Editing a minibinder against a Citrus Bet v I family protein

The target is a Bet v I/Major latex protein domain-containing protein from Citrus.

Target sequence: MSLTGQVEAGVEIKAPASTVREYFCSKLHHVSSACPDKVQSVDLLEGEWGKAGSVIFGRYANEGKSDLSCKVIMEEIDYENNKITFKVIEGNLLDQYKSFCCFFQVTPKGEGSFVTWTLKYEKPNENVPEPAAMLQLCVDVTKDVAAKLIPQA

Starting binder: MSDDISEYVKVTFFLKGRDTPIEAEYYLKDDKIKYEVRIGDKIYTLEVPKGESPIEAIFELLKKQ

The two are predicted to dock like this:
Amino acid sequence: MSLTGQVEAGVEIKAPASTVREYFCSKLHHVSSACPDKVQSVDLLEGEWGKAGSVIFGRYANEGKSDLSCKVIMEEIDYENNKITFKVIEGNLLDQYKSFCCFFQVTPKGEGSFVTWTLKYEKPNENVPEPAAMLQLCVDVTKDVAAKLIPQA
Amino acid sequence: MSDDISEYVKVTFFLKGRDTPIEAEYYLKDDKIKYEVRIGDKIYTLEVPKGESPIEAIFELLKKQ
């Protein structure tokens, strides 16, 4: 019945919001250069980088496990609010959850920005834990990416 | 934010049995492993060794509520 859940994390970063949004929208294939021990590759399977409806494939490590993967559709890009919706359509997360979506948003804050990740999911039963490790991975990847995007003095 | 804070992260949780999210915010001080976590009106101190997950530690704390 009430097996849907949601967790959210936010992080303040120094990179400008538009730069961060463009990266997560159009440049995810560079994530493995920013954090190779967390994300090993991100590849485009269908469509075009930066376009809604595109399908991407990520290989990652989490919770001491390697060889994790996900196939994700970039379901919606809201340029006015700097929001991106990623829907997981295949991969290790769907071994645990009946459905899993990731929502990215970035807003300006001072000279930097504030990034929010929201994970919405449906659990097959009450014993499946909240996806704390995946939420932490999203935050950690964001911080690693942001460190590469900070303008040099 | 405070001038002596080297890193800041804010998280929002929806807990089972609640209609509204509980906000937890934490920030890293100069010692690099201690987090102050505010849950509602209460403040907790968590020690999270480098390389371990602050978010998972907060979830474990919330389970005890």

Nothing was tested at the bench, so all structures and binding effects here are model predictions.

Round 1 made the binder edits Y8->P and F14->Y. Loop residue Y8 had leaned on target F114, while F14, on the first strand, had no steady partner. The predicted gain was large, and this became the running best. The pose shifted, leaving P8 grazing target G10 to E12 and Y14 against target Q6. Binder K16 gained a salt bridge to target E126, and binder E7 lost one to target K143. Proline may have stiffened the loop favorably, but neither edit was tried alone.

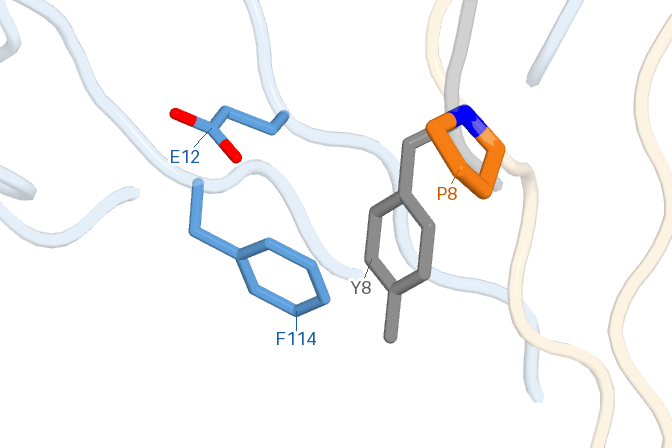
Y8->P near target E12 and F114, with the old side chain gray, the new one orange and target residues blue. In every panel, a dashed line is a polar contact in that particular model; the text counts only contacts that most of the models share.

Round 2 tried V11->T and I55->Q. Strand residue V11 only brushed target E8, A9 and L135. I55, on the helix, nestled against target A132, L135 and Q136, with a backbone hydrogen bond to Q136. The variant ranked far lower and had no reliable pose. Both edits added polarity, probably a poor match for that largely greasy patch.

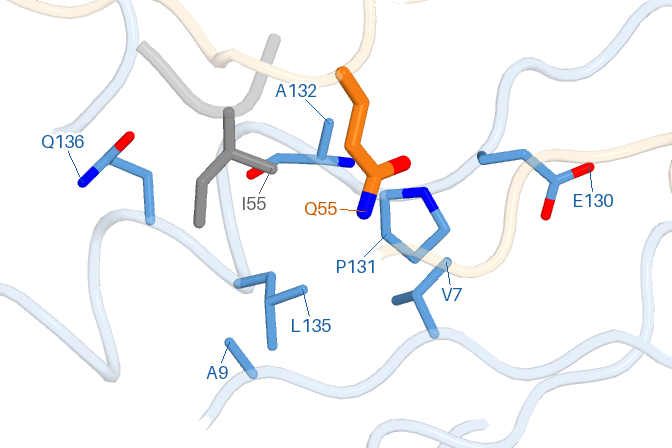
I55->Q on the earlier pose, near target A132, L135 and Q136.

Round 3 combined E7->R, at a loop residue lying against the like-charged target E12, with I55->K at the helix contact. A large predicted loss followed, and the model could not place the binder confidently. Arginine should suit E12, so I suspect the cost of burying lysine beside target L135.

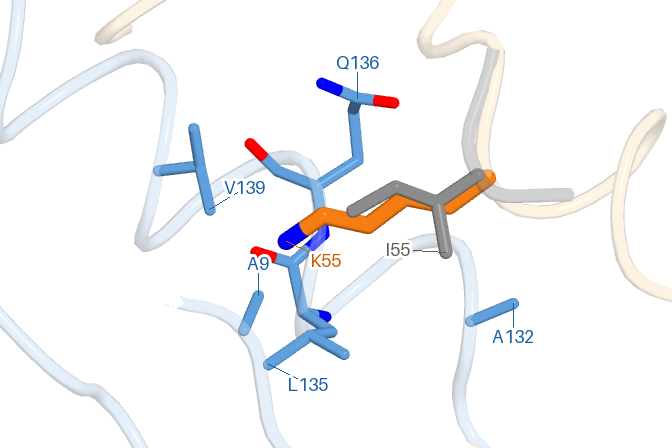
I55->K on the earlier pose, near target A132, L135 and Q136.

Round 4 put in E7->Y and V11->Y, replacing the acid beside target E12 and the valine skimming target A9 and L135. This ranked far lower, again without a trustworthy pose. A ring at position 11 may simply have been too bulky.

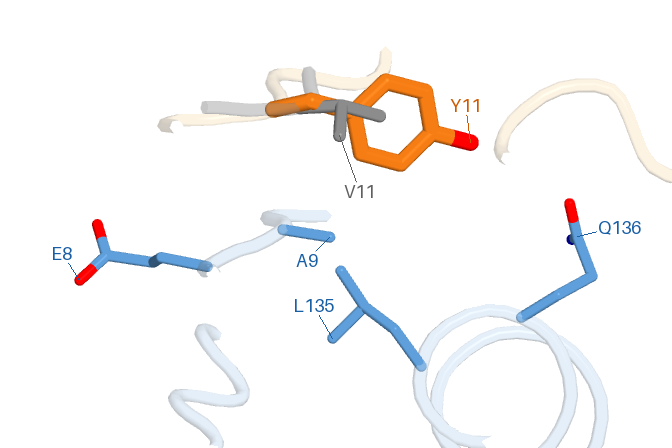
V11->Y beside target E8, A9, L135 and Q136.

Round 5 paired V9->I with I55->E. V9, on the first strand, rested on target V11 and V139, and I55 on target A132, L135 and Q136. The prediction was a large loss, with no dependable placement. Burying an acid at 55 seems the likelier problem, although the extra carbon at 9 may also have hurt.

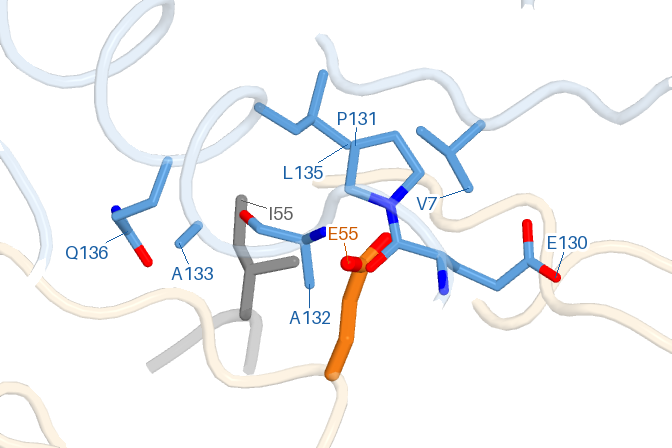
I55->E on the earlier pose, near target A132, L135 and Q136.

Round 6 made K10->E and Y26->F. K10 paired its backbone with target G10, touched target F114 and sat near the like-charged target K109. Y26, on the second strand, hydrogen-bonded to target Q136. The pair ranked lower. E10 kept the G10 and F114 contacts and shed the repulsion, but F26 only grazed Q136, pointing to the missing hydroxyl as the likely cost.

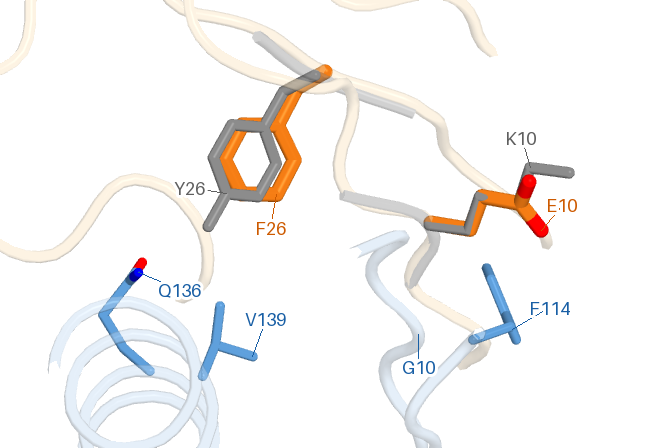
K10->E and Y26->F with target G10, F114, Q136 and V139.

Round 7 brought V11->G, Y26->K and I55->V, changing a light contact with target A9, the hydrogen bond to target Q136 and the helix contact with target L135. The result was a predicted loss. The binder adopted a different pose, with G11 brushing target E8, K26 forming a salt bridge to it, and V55 against target F114. Presumably too little remained to hold the previous arrangement.

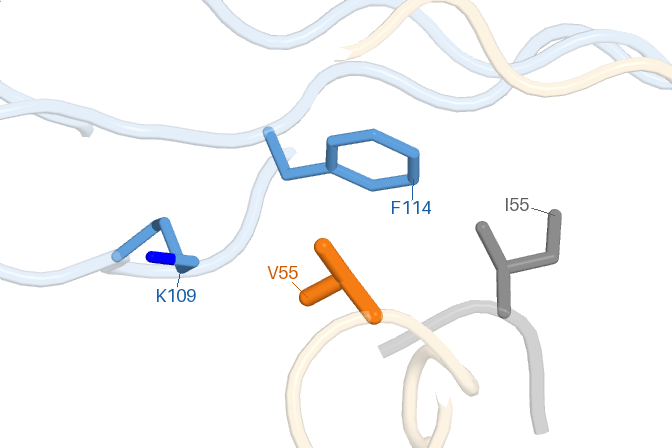
I55->V near target K109 and F114, with the old binder laid onto the new pose.

Round 8 tried K10->Y, at the lysine near target G10, F114 and K109, and E25->V, at a second-strand position with no steady contact. It ranked higher, and both edits joined the running best. Y10 kept the backbone bond and lay against both G10 and F114, while V25 made no lasting contact. An uncharged side chain near K109 plausibly helped, though V25 may also have favored the strand.

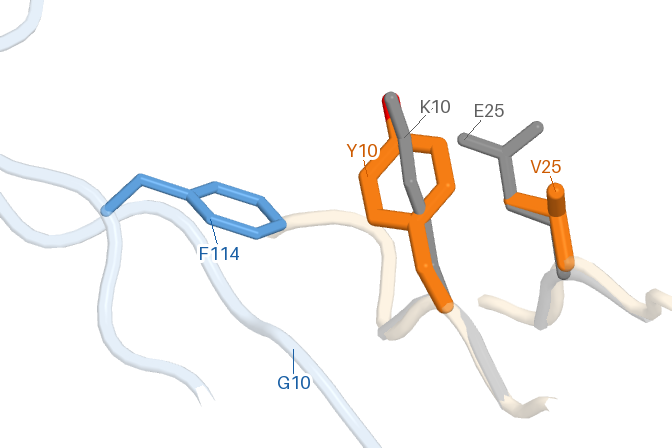
K10->Y and E25->V, with target G10 and F114.

Round 9 made P8->H and F13->Y. P8 lightly touched target G10 to E12, and strand residue F13 did the same with target Q6 and V7. The predicted loss was large. Yet H8 kept the light contacts, Y13 settled against target V7 and E130, and binder F59 gained target V7 and A132. The contacts do not explain this, but losing proline's rigidity might.

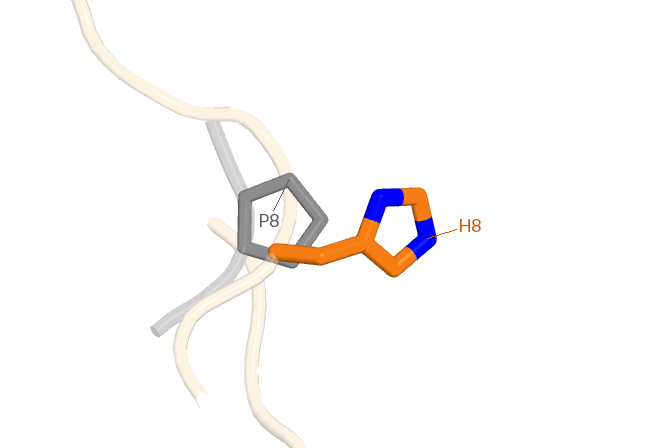
P8->H, with no target residue close enough to draw.

Round 10 combined I5->D in the opening loop with A57->V and F59->L on the helix. Only F59 had a steady partner, target E130. This gave a predicted gain, and all three were carried forward. L59 just reached target E130 and A132, while D5 and V57 had no steady contacts. Binder K63 gained a salt bridge to E130, and binder S53 lost its hydrogen bond to target Q136. The smaller leucine may have let K63 approach, but no edit was isolated.

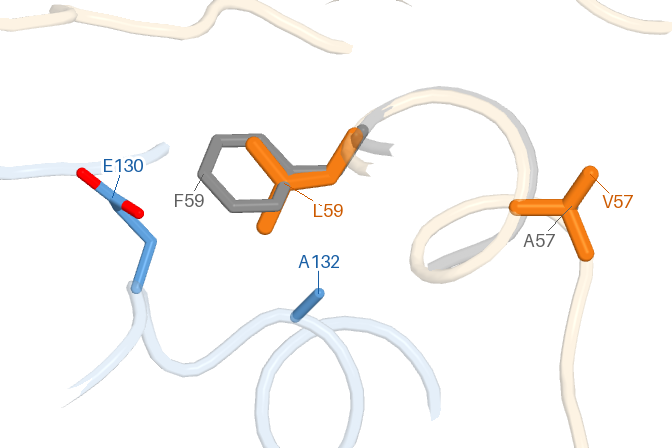
F59->L and A57->V, with target E130 and A132.

Round 11 tried P8->M and L15->F, at loop residues that respectively grazed target G10 to E12 and rested on target E130. The design ranked far lower. In a different pose, M8 brushed only G10 and F15 met target S2. A looser loop or an oversized ring could have displaced the binder.

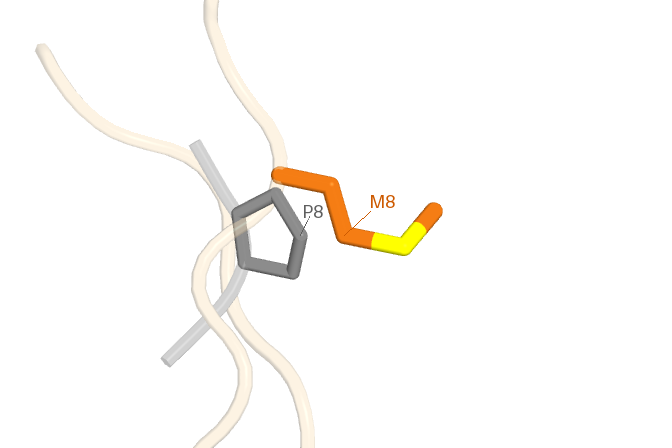
P8->M, with the old binder laid onto the new pose and no target residue close enough to draw.

Round 12 made Y26->R, S53->K and L59->A. Y26 and loop residue S53 both contacted target Q136, and L59 skimmed target E130 and A132. A large predicted loss came with no credible pose. Two long cations may have crowded Q136, while alanine offered less nonpolar surface.

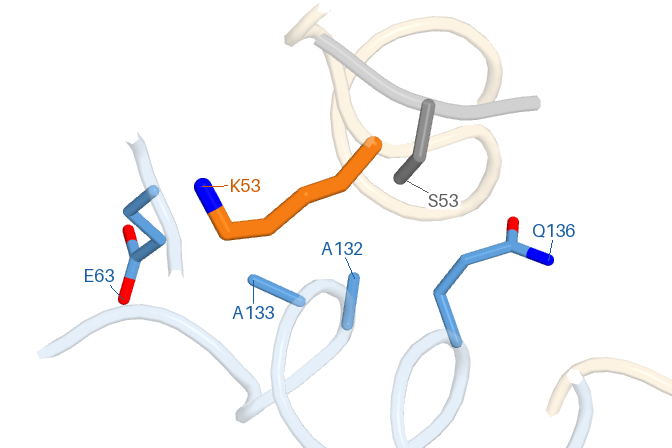
S53->K on the earlier pose, near target E63, A132, A133 and Q136.

Round 13 paired K16->L with I55->L. Loop residue K16 touched target M1 and formed the salt bridge to target E126, while I55 held target A132, L135 and Q136. The pair ranked far lower. L16 merely brushed target G5 and Q6, and L55 kept only A132. The lost bridge probably mattered, and position 55 appeared to need isoleucine's shape as well as its greasiness.

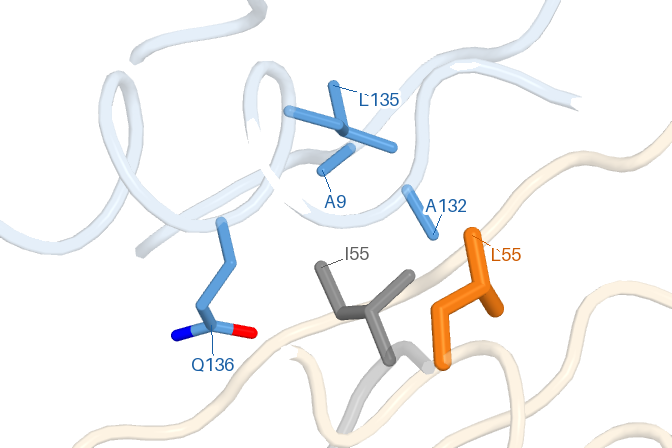
I55->L beside target A9, A132, L135 and Q136.

Round 14 introduced Y10->F, Y14->H and K63->G, at residues contacting target G10 and F114, target Q6, and target E130, respectively. The model predicted a large loss and found no convincing pose. Glycine removed a salt bridge and may have frayed the helix, but either ring change could share the blame.

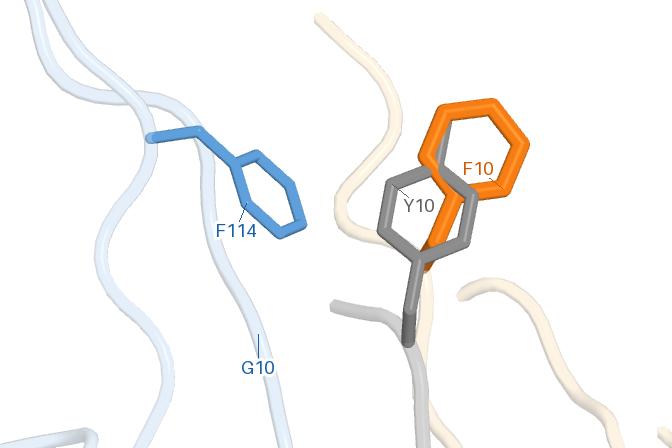
Y10->F on the earlier pose, with target G10 and F114.

Round 15 tried E7->D, where the glutamate just reached target K143, and Y26->R, at the hydrogen bond to target Q136. It ranked far lower, with the placement uncertain. As with phenylalanine and lysine, arginine may have been unable to reproduce tyrosine's bond, though D7 was also a suspect.

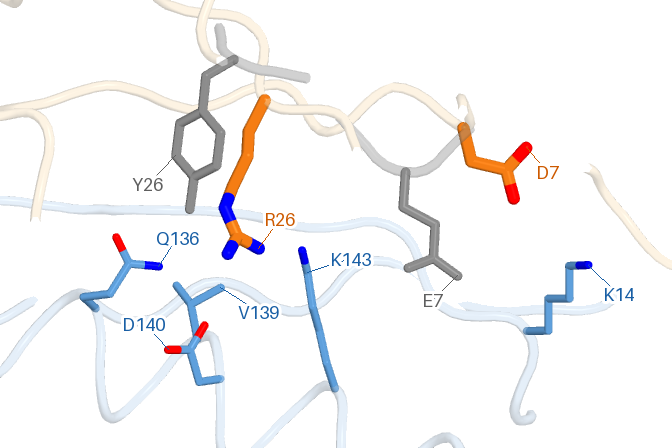
Y26->R and E7->D on the earlier pose, near target K14, Q136, D140 and K143.

Round 16 made D5->S, at a position without steady contacts, and Y10->L, at the ring lying on target G10 and F114. The ranking was essentially unchanged, so the running best stayed. S5 found no partner, and L10 kept only the backbone bond to G10. That suggests the strand pairing mattered more than the ring.

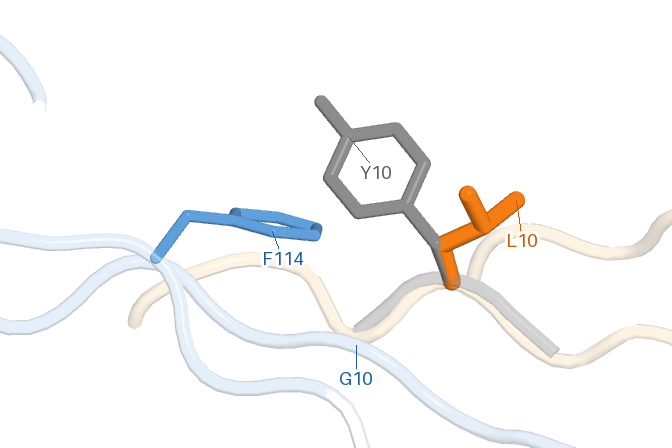
Y10->L with target G10 and F114.

Round 17 combined V9->D and S53->L, whose old side chains rested on target V139 and Q136, respectively. The outcome was a large predicted loss without a reliable pose. Aspartate was probably ill suited to the nonpolar V139, and leucine may have been too big beside Q136.

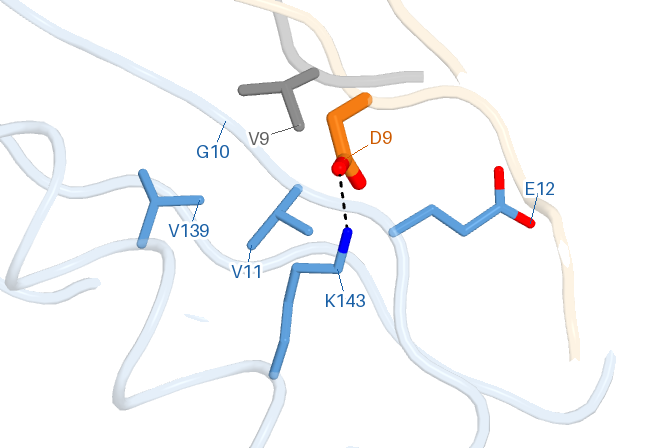
V9->D near target V11, V139 and K143.

Round 18 paired E7->D with V9->L, changing the faint contact with target K143 and the firmer one with target V139. This ranked far lower. D7 grazed target E12 and K14, and L9 touched target V11 and V139. Binder S53 regained its bond to target Q136, while binder E56 lost target A133. These changes hardly explain so large a drop, though leucine may have fitted the strand less well.

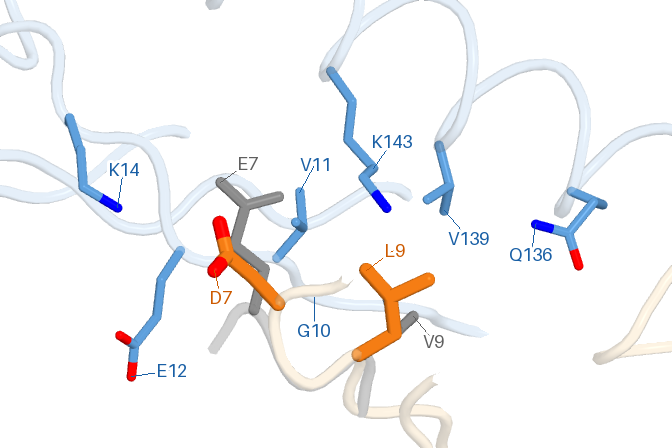
V9->L and E7->D among target V11, E12, K14, V139 and K143.

Round 19 made E7->T, at the glutamate grazing target K143, and K64->S, at a helix position with no steady contact. The design ranked higher, and both edits were kept. T7 brushed target V11, E12 and K143, S64 had no partner, and binder V9 again reached target V11. A small neutral residue may sit more easily near the acidic E12, though S64 could have contributed.

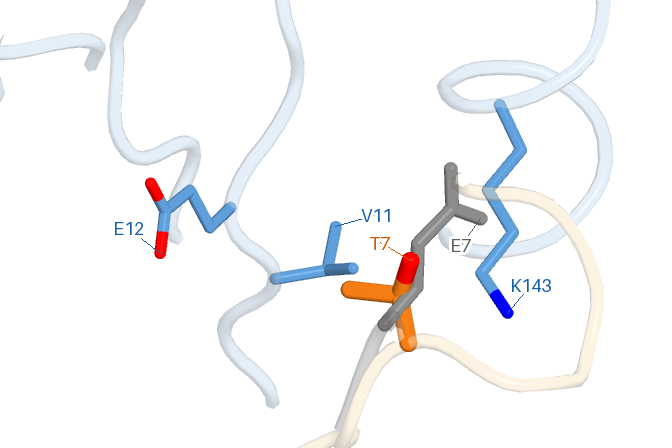
E7->T near target V11, E12 and K143.

The best design overall carried the edits from rounds 1, 8, 10 and 19, and ranked far higher than the start, with a confidently predicted interface.

Final binder: MSDDDSTPVYVTFYLKGRDTPIEAVYYLKDDKIKYEVRIGDKIYTLEVPKGESPIEVILELLKSQ

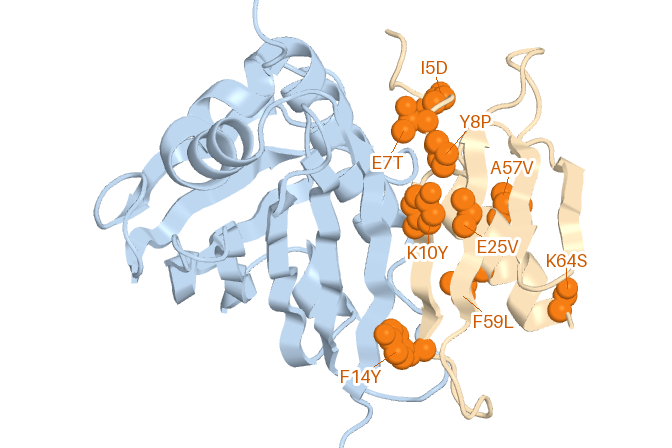
The whole final complex, with the target pale blue, the binder pale orange and the changed side chains as orange spheres.

For this target, the predictions favor a binder strand that pairs with the target's strand, through backbone bonds from binder Y10 to target G10 and binder T12 to target E8. Position 10 suits an uncharged side chain, with tyrosine and leucine faring similarly. Beside that pairing, the predictions favor valine at 9 against target V11 and V139, and tyrosine at 14 against target Q6 and E8. At the target's helix, they favor isoleucine at 55 against A132, L135 and Q136, with tyrosine at 26 and a small serine at 53 also meeting Q136. Around the edge, they favor lysines at 16 and 63 for target E126 and E130, leucines at 15 and 59, proline at 8 and threonine at 7.

The things to avoid are charge or altered shape at binder positions 9 and 55, bulk at 11 and 53, and loss of P8, the Y26 hydroxyl or either salt bridge. Since every round combined edits, these preferences are inferred from patterns, and the one for I55 has the broadest support.